# Designing a minibinder for an Xcc1710-like domain

The target is an Xcc1710-like domain-containing protein from Gammaproteobacteria.

Target sequence: MELIQERPDFDYVLRGADGQRVLVNDQTLTASCIVSPQRLVTAWPVSALAMLTEDTLAPLFDLKPDVILLGTGERQSFPPASVMAAVLGRGIGLEPMTNAACARTYNVLAGEGRKVVAAFVLPG

Starting binder sequence: DRLAEFLRALREALARAFGPDVTVLPARDDAPPYRVAVSLGGASIEERARIVEDVIEAVLREVGVSIKEIAIAFEGDPDPWRARFDDQ

Modelled complex:
Amino acid sequence: MELIQERPDFDYVLRGADGQRVLVNDQTLTASCIVSPQRLVTAWPVSALAMLTEDTLAPLFDLKPDVILLGTGERQSFPPASVMAAVLGRGIGLEPMTNAACARTYNVLAGEGRKVVAAFVLPG
Amino acid sequence: DRLAEFLRALREALARAFGPDVTVLPARDDAPPYRVAVSLGGASIEERARIVEDVIEAVLREVGVSIKEIAIAFEGDPDPWRARFDDQ
Repeated sequence: MELIQERPDFDYVLRGADGQRVLVNDQTLTASCIVSPQRLVTAWPVSALAMLTEDTLAPLFDLKPDVILLGTGERQSFPPASVMAAVLGRGIGLEPMTNAACARTYNVLAGEGRKVVAAFVLPG
Repeated sequence: DRLAEFLRALREALARAFGPDVTVLPARDDAPPYRVAVSLGGASIEERARIVEDVIEAVLREVGVSIKEIAIAFEGDPDPWRARFDDQ
């Protein structure tokens, strides 16, 4: 059995993330953002999980993901139950996790060709 | 189902070995042989052989699920590595 490393074949690669920033390719983003393999949204006006609603989630839904990885900062937090229900009701997986885990997990899933969207909530 | 049991057992085993910063998810469609995505915040690339041989293969023997590949992102190197399980 062999471990091999593959080059990314998608446009937006996450190099890391913490509670204050997200590193996408050569950029450092300090505001909440949405990252998918082919699209980057840098002006997502969500600075806390309590601001998540079906309306503020619309940019995520527009990307037609199979799974949303929700970066909740330095620690895992859960969005409101109504948000969980809205996402699951659309047949979309929702995985809350730390920002660091979100960046690592996104690269793996994007490299496998899944329709993954990473949404990072950063304090404004 | 056998995949969900494997994913849960793998997450628990990796968390026991390397700490709680472990994510284990299906990587592709839900048909065997499965592909699995793993993210480890507490394990470096230098430990990759130990992870594969000591933890992943032990869980595979315990659960008995058909896995084709496990893609792994390590602390300090977010680009994934693949462990491919040849045949069977």

All structures and outcomes here are computed predictions, and none has been tested experimentally.

## 1. Leu25Arg, Val38Tyr and Trp81Ser

How does the binder with Leu25Arg, Val38Tyr and Trp81Ser rank against the starting design, our reference? Far below it in predicted binding.

In the reference, the binder's strand residues Leu25 and Trp81 rest against the target's Glu95 and its Leu3, Ile4 and Gln5, respectively, while Val38 grazes target Val108. The mutant cannot be placed with confidence. Losing the large tryptophan ring may hurt, but any of the replacements could be responsible.

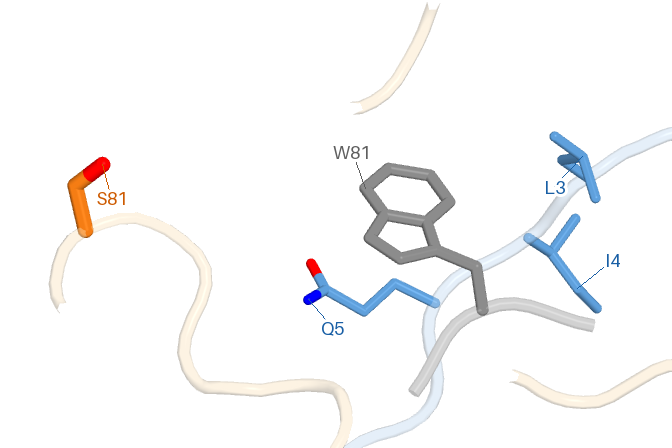
Trp81Ser near target Leu3, Ile4 and Gln5, laid onto the reference pose, with the old side chain gray, the new one orange and target residues blue. These views use one predicted model apiece and draw its polar contacts as dashes; the description keeps to bonds found in a majority of the models.

## 2. Leu40Gln

Which way does Leu40Gln move binding? Downward, according to the prediction.

Leu40, on the binder's second strand, only brushes the target's Arg104, and the mutant has no reliable pose. So faint a contact explains little. Perhaps leucine supports the binder's own fold in a way that polar glutamine cannot.

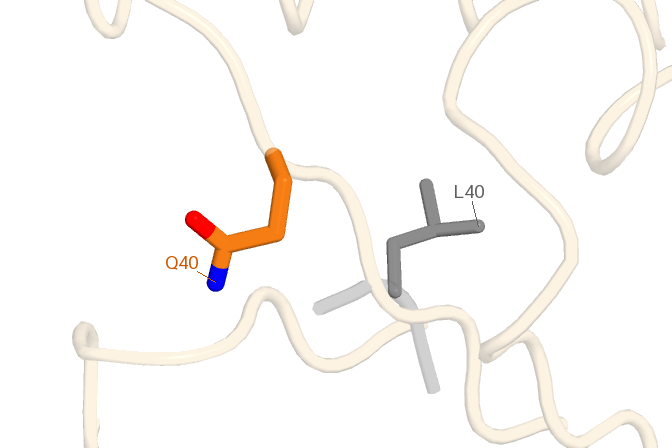
Leu40Gln laid onto the reference pose, with no target residue close enough to draw.

## 3. Asp21Ser, Arg48Met and Asp79Glu

Do Asp21Ser, Arg48Met and Asp79Glu favor or disfavor the complex? They are predicted to disfavor it.

The binder's loop residue Asp21 forms a salt bridge with target Arg104, helical Arg48 lies against target Leu3, and Asp79, in another loop, meets target Gln5. The mutant's placement is uncertain. Serine cannot form that salt bridge, a plausible cost, though this mutant does not isolate it.

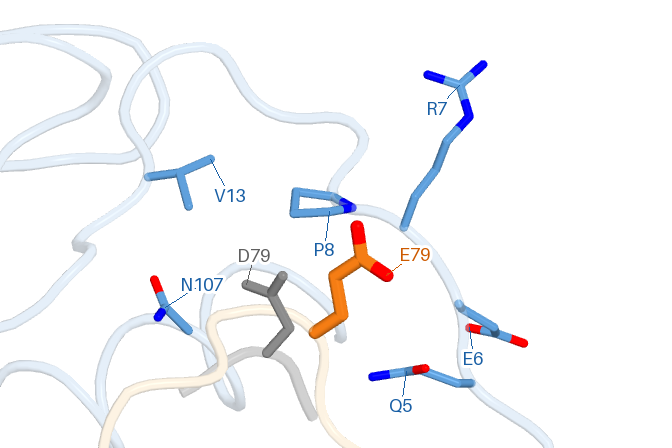
Asp79Glu among target Gln5, Glu6, Arg7, Pro8, Val13 and Asn107.

## 4. Ala27Asp, Ala71Phe and Ala83Lys

Is the mutant with Ala27Asp, Ala71Phe and Ala83Lys predicted to be the better binder? No, it is predicted to be far worse.

The binder's Ala27 sits in a loop against target Glu112. On its strands, Ala71 lightly touches target Val108 and Glu112, and Ala83 contacts target Met1. No convincing pose emerges for the mutant. Aspartate may repel Glu112, or the larger side chains may not fit.

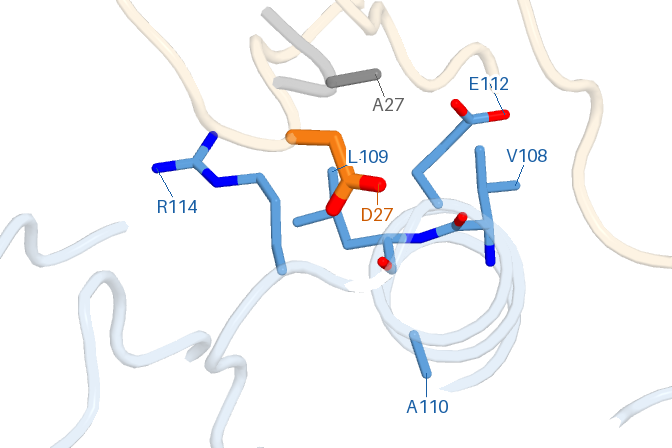
Ala27Asp laid onto the reference pose, near target Val108, Leu109, Ala110, Glu112 and Arg114.

## 5. Gly41Glu

Where does Gly41Glu stand relative to the reference? Behind it in predicted binding.

The binder's Gly41 lies in a loop just within reach of target Arg104. An acid might seem a natural partner for that arginine, yet the mutant gives no dependable pose. The loop may need glycine's small size or backbone freedom.

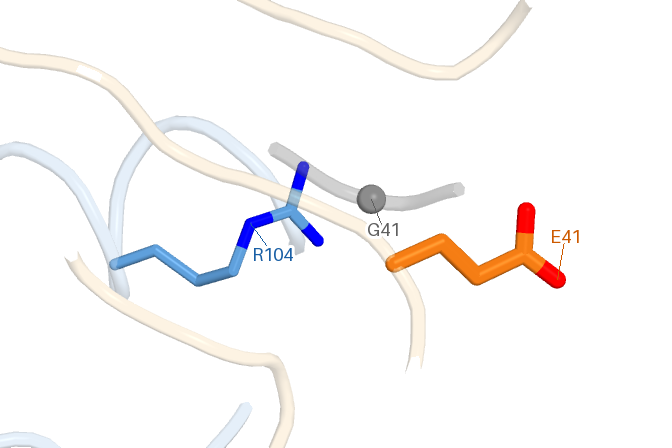
Gly41Glu beside target Arg104.

## 6. Asp77Leu

How does Asp77Leu rank against the reference? Below it in computed binding.

Asp77 hydrogen-bonds from a binder loop to the target's Gln5. Leucine is similar in size, but its side chain cannot make that bond, which may be why the mutant finds no well-defined position on the target.

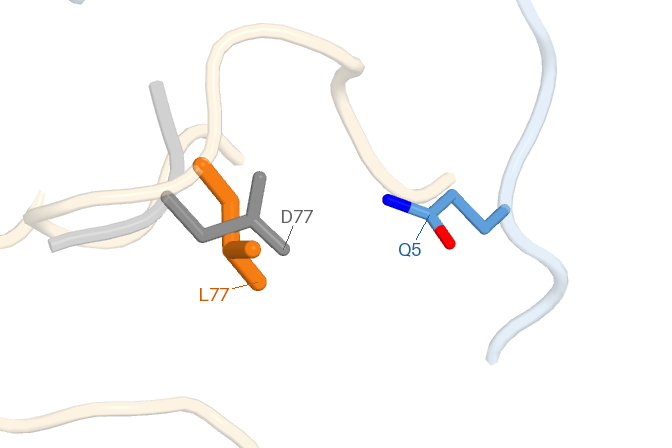
Asp77Leu beside target Gln5.

## 7. Asp79Asn and Trp81Tyr

In which direction do Asp79Asn and Trp81Tyr shift binding? Upward, in the prediction, and this mutant becomes the reference.

The binder's Asn79 keeps aspartate's contact with target Gln5, adds a backbone hydrogen bond to it and reaches target Pro8. Tyr81 covers target Leu3, Ile4 and Gln5 as tryptophan does, so a smaller ring appears sufficient.

Elsewhere, binder Ser39 gains a hydrogen bond to target Thr105 and binder Leu40 a backbone one to target Arg104. The binder's Glu53 now meets target Met1, while its Arg48 leaves target Leu3 and its Val52 leaves Met1. The interface seems to resettle, and neither replacement can take sole credit.

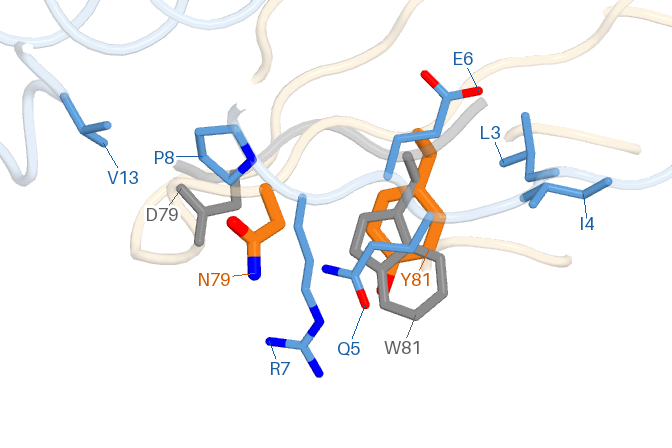
Asp79Asn and Trp81Tyr along target Leu3 through Pro8, with Val13 nearby.

## 8. Arg82Asn

Does Arg82Asn favor or disfavor complex formation? Neither, as predicted binding is about the same, so Arg82 stays.

On the binder's fourth strand, Arg82 forms salt bridges with target Glu6 and Glu112. Asparagine trades these for a hydrogen bond to Glu6, and binder Ala71 picks up contact with Glu112. The backbone pairing with target Ile4 survives, suggesting that the positive charge here is dispensable.

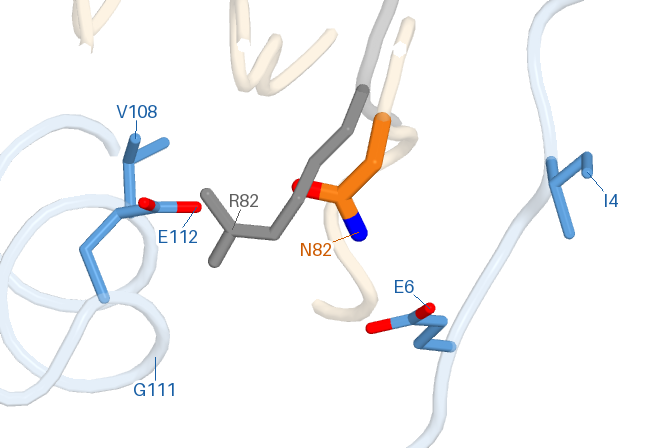
Arg82Asn with target Ile4, Glu6, Val108, Gly111 and Glu112.

## 9. Ala49Gln

Is Ala49Gln predicted to bind better? Yes, and it becomes the new reference.

From the binder's second helix, alanine hardly reaches target Leu3. Glutamine is long enough to lie against it and offers an amide that hydrogen-bonds to its backbone, a likely source of the gain. Binder Arg82 also acquires a hydrogen bond to the backbone of target Val108.

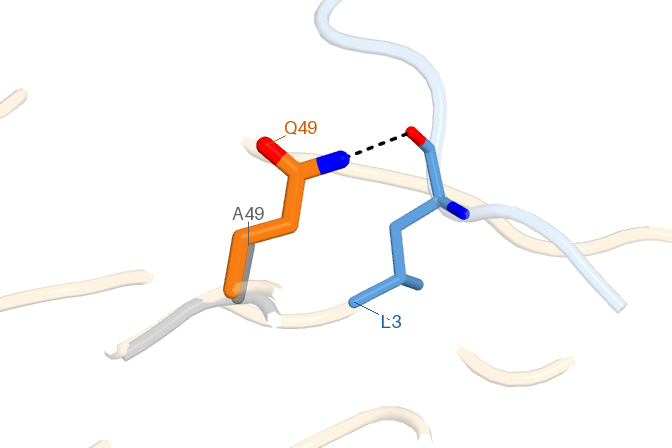
Ala49Gln beside target Leu3.

## 10. Leu40Ile, Glu57Leu and Asp77Glu

Where do Leu40Ile, Glu57Leu and Asp77Glu leave the binder? Behind the reference in modelled binding.

The binder's Ile40 loses the backbone hydrogen bond to target Arg104. Helical Leu57 still touches target Met1 but lacks glutamate's hydrogen bond to its backbone, while Glu77 preserves the bond to target Gln5.

The new hydrogen bonds from binder Gln49 and Arg82 also disappear. Binder residues 26 to 28 gain contacts with target Glu112 and Arg114, apparently too little to compensate, though the blame cannot be divided among the replacements.

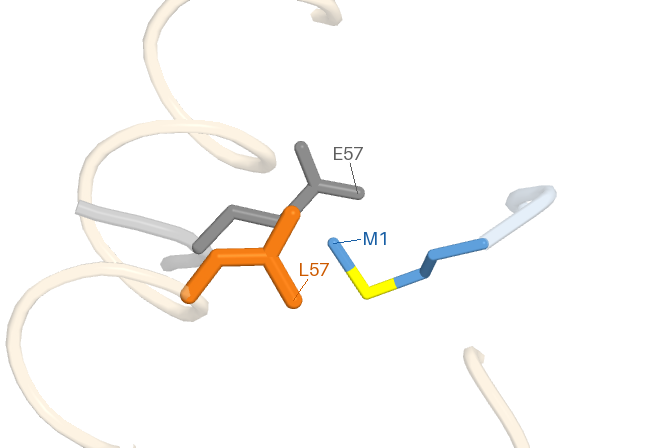
Glu57Leu beside target Met1.

## 11. Gly41Leu

How does Gly41Leu rank against the reference? Far below it in predicted binding.

Glycine makes only glancing contact with target Arg104, and with leucine the binder's pose becomes uncertain. Since both an acidic and a hydrophobic replacement fare poorly, the likelier problem is bulk or backbone geometry in this loop.

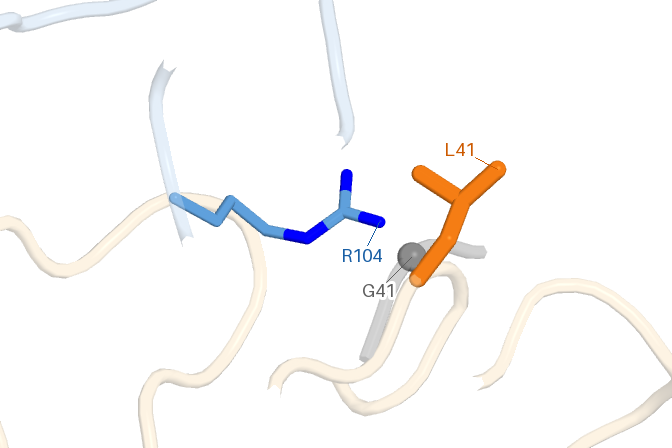
Gly41Leu beside target Arg104.

## 12. Thr23Val

Which way does Thr23Val push binding? Upward, by the prediction, making this mutant the reference.

Thr23, on the binder's first strand, skims the target's Met97, Ala101 and Thr105. Valine has nearly the same shape, with a methyl in place of the hydroxyl, and settles against Met97. That nonpolar match probably helps, even though binder Arg28 loses a hydrogen bond to the backbone of target Asp66.

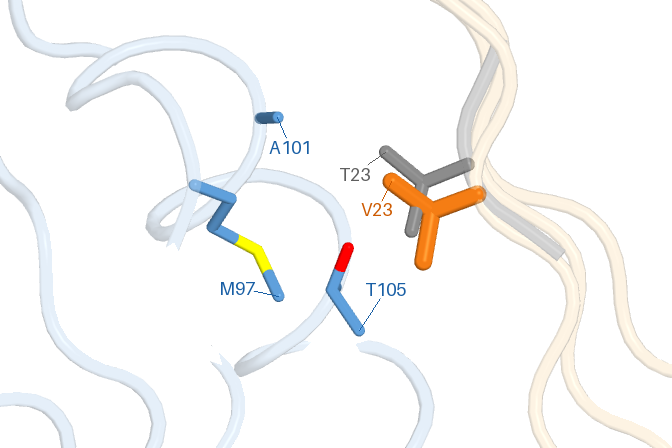
Thr23Val near target Met97, Ala101 and Thr105.

## 13. Glu53Leu

Is the complex favored or disfavored by Glu53Leu? Strongly disfavored, in the prediction.

Glu53, on the binder's second helix, lies against target Met1 and Leu3 and hydrogen-bonds to the Leu3 backbone. Leucine keeps the packing without the bond.

The losses spread further. Binder Val52 leaves target Leu3, binder Glu57 loses its hydrogen bond to target Met1, and binder Glu75 loses its salt bridge with target Arg104. The binder's Arg28 also approaches the like-charged target Arg114. This wider disturbance may explain the size of the drop.

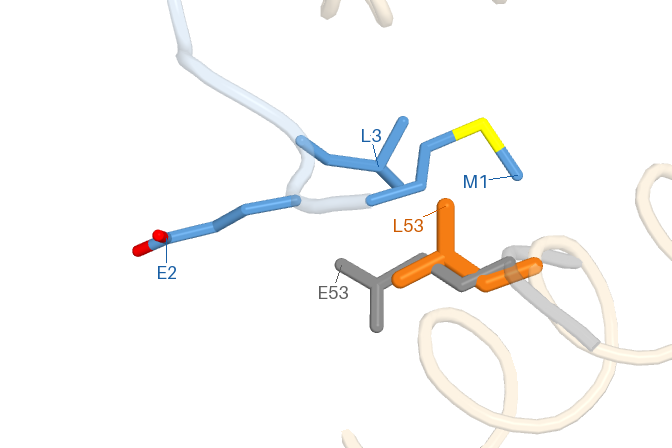
Glu53Leu near target Met1, Glu2 and Leu3.

## 14. Glu69Ser

Is Glu69Ser expected to be the better binder? Yes, and it takes over as the reference.

On the binder's third strand, Glu69 places a negative charge close to the target's Glu112. Serine makes no lasting target contact, and binder Ala27 gains contact with Glu112. The benefit most likely comes from relieving repulsion.

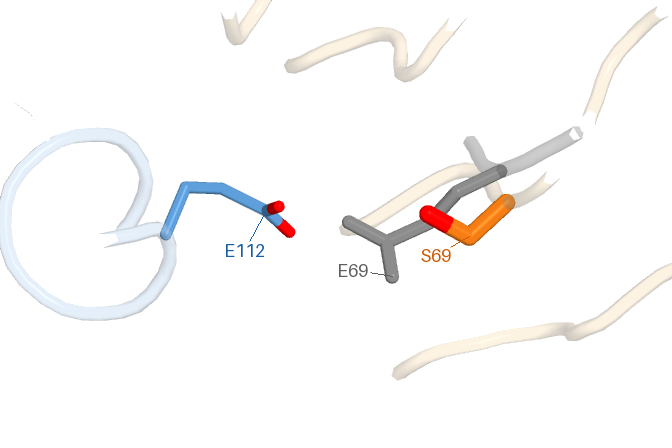
Glu69Ser near target Glu112.

## 15. Glu53Arg

Where does Glu53Arg stand against the reference? About level in predicted binding, so Glu53 is kept.

Arginine stays against target Met1 and Leu3 but, like leucine, loses the hydrogen bond to the Leu3 backbone. Binder Val52 again leaves Leu3, while binder Ser39 gains a hydrogen bond to target Arg104. The missing Leu3 bond is therefore unlikely to explain leucine's result alone. This position seems to prefer a long side chain with a polar tip of either charge.

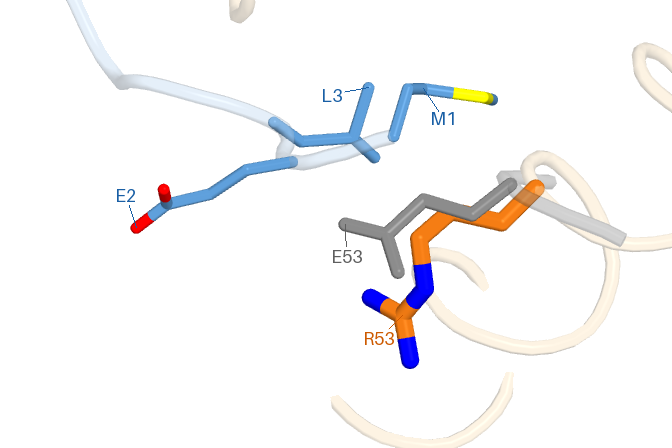
Glu53Arg near target Met1, Glu2 and Leu3.

## 16. Leu25Gly

How does Leu25Gly rank against the reference? Far below it in computed binding.

Without its side chain, binder residue 25 loses contact with target Glu95 and only grazes target Thr105. Its neighbor Pro26 loses a backbone hydrogen bond to target Arg114, and binder Ala27 leaves target Glu112. Leucine probably anchors this stretch, and binder Ser39's added hydrogen bond to target Arg104 does not appear to make up for it.

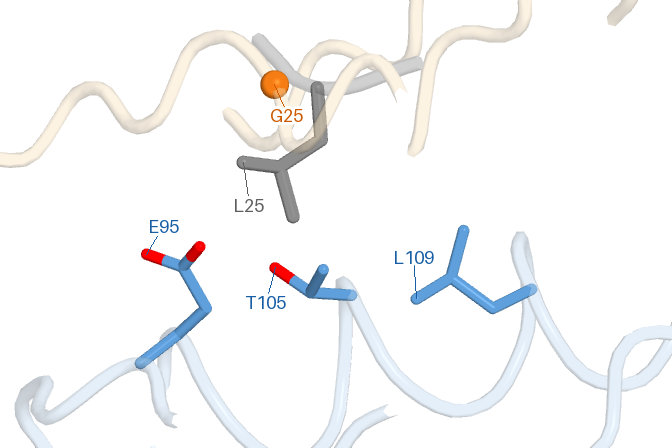
Leu25Gly near target Glu95, Thr105 and Leu109.

## 17. Leu25Met, Ala73Gly and Arg82Val

In which direction do Leu25Met, Ala73Gly and Arg82Val take binding? Upward, the prediction says, and all three enter the reference.

The binder's flexible Met25 keeps contact with target Glu95 and extends to hydrophobic target Leu109. Gly73, on the third strand, gives up alanine's contact with target Arg104 and just brushes target Val108. Val82 drops arginine's salt bridges but still touches target Glu6 and pairs with the backbone of target Ile4.

Binder Ala71 and Asn79 gain contacts with target Glu112 and Pro8, respectively, while binder Ala37 leaves Val108. Methionine's reach and valine's preference for strands could both help, but neither is tested alone.

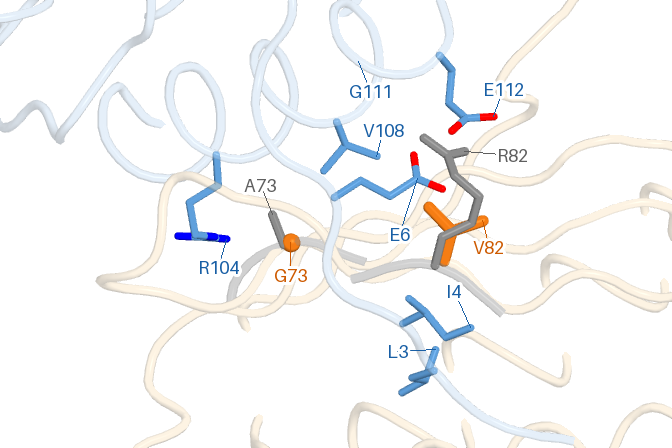
Arg82Val and Ala73Gly with target Leu3, Ile4, Glu6, Arg104, Val108, Gly111 and Glu112.

## 18. Ile56Val

Does Ile56Val favor or disfavor the complex? Neither, with predicted binding about unchanged, so Ile56 stays.

Both side chains reach target Met1 from the binder's second helix, suggesting that isoleucine's extra carbon matters little. Binder Ile72 gains contact with target Leu3 and binder Arg84 a salt bridge with target Glu112, without a clear benefit.

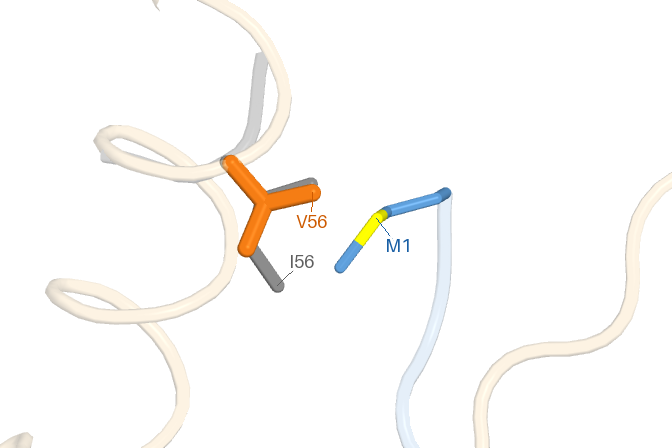
Ile56Val beside target Met1.

## What this target wants

The best design is mutant 17, which carries Thr23Val, Leu25Met, Ala49Gln, Glu69Ser, Ala73Gly, Asp79Asn, Trp81Tyr and Arg82Val. It has a confidently modelled interface and is predicted to bind far better than the start.

Final binder sequence: DRLAEFLRALREALARAFGPDVVVMPARDDAPPYRVAVSLGGASIEERQRIVEDVIEAVLREVGVSIKSIAIGFEGDPNPYVARFDDQ

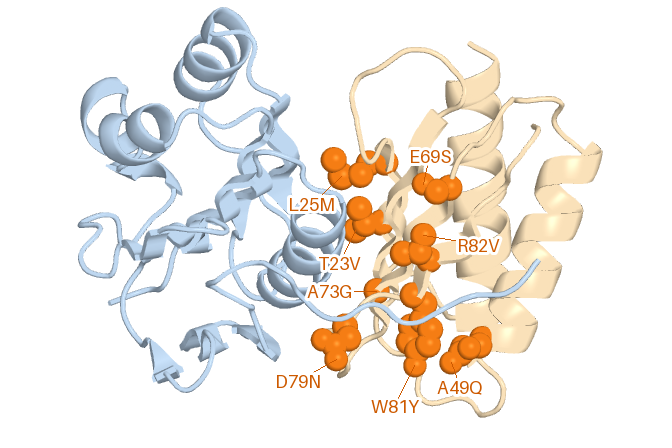
The final complex, with the target pale blue, the binder pale orange and side chains that differ from the start as orange spheres.

The predictions favor a binder that holds the target's N-terminal segment. Binder Pro80 and Val82 pair through their backbones with target Glu6 and Ile4, and position 82 needs no charge. An aromatic ring at 81 covers target Leu3 through Gln5, while Asp77 and Asn79 hydrogen-bond to Gln5. Along the binder's helix, long polar side chains at 49, 53 and 57 and nonpolar ones at 52 and 56 surround target Met1 and Leu3.

At the target's helix, the favored design offers acidic Asp21 and Glu75 to Arg104, with hydrogen bonds from binder Ser39 to target Thr105 and from the binder's Leu40 backbone to Arg104. Position 25 suits a sizeable nonpolar side chain facing target Glu95 and Leu109, which seems to hold binder residues 26 to 28 against target Glu112 and Arg114. Valine is preferred to threonine at 23, although its contact with target Met97 is not evident in the final model.

The predictions argue against an acid at binder position 69, close to target Glu112, and against glycine at 25, glutamine at 40 or a bulky replacement for Gly41. They also disfavor leucine at 53 and 77, where a polar side chain appears to serve better.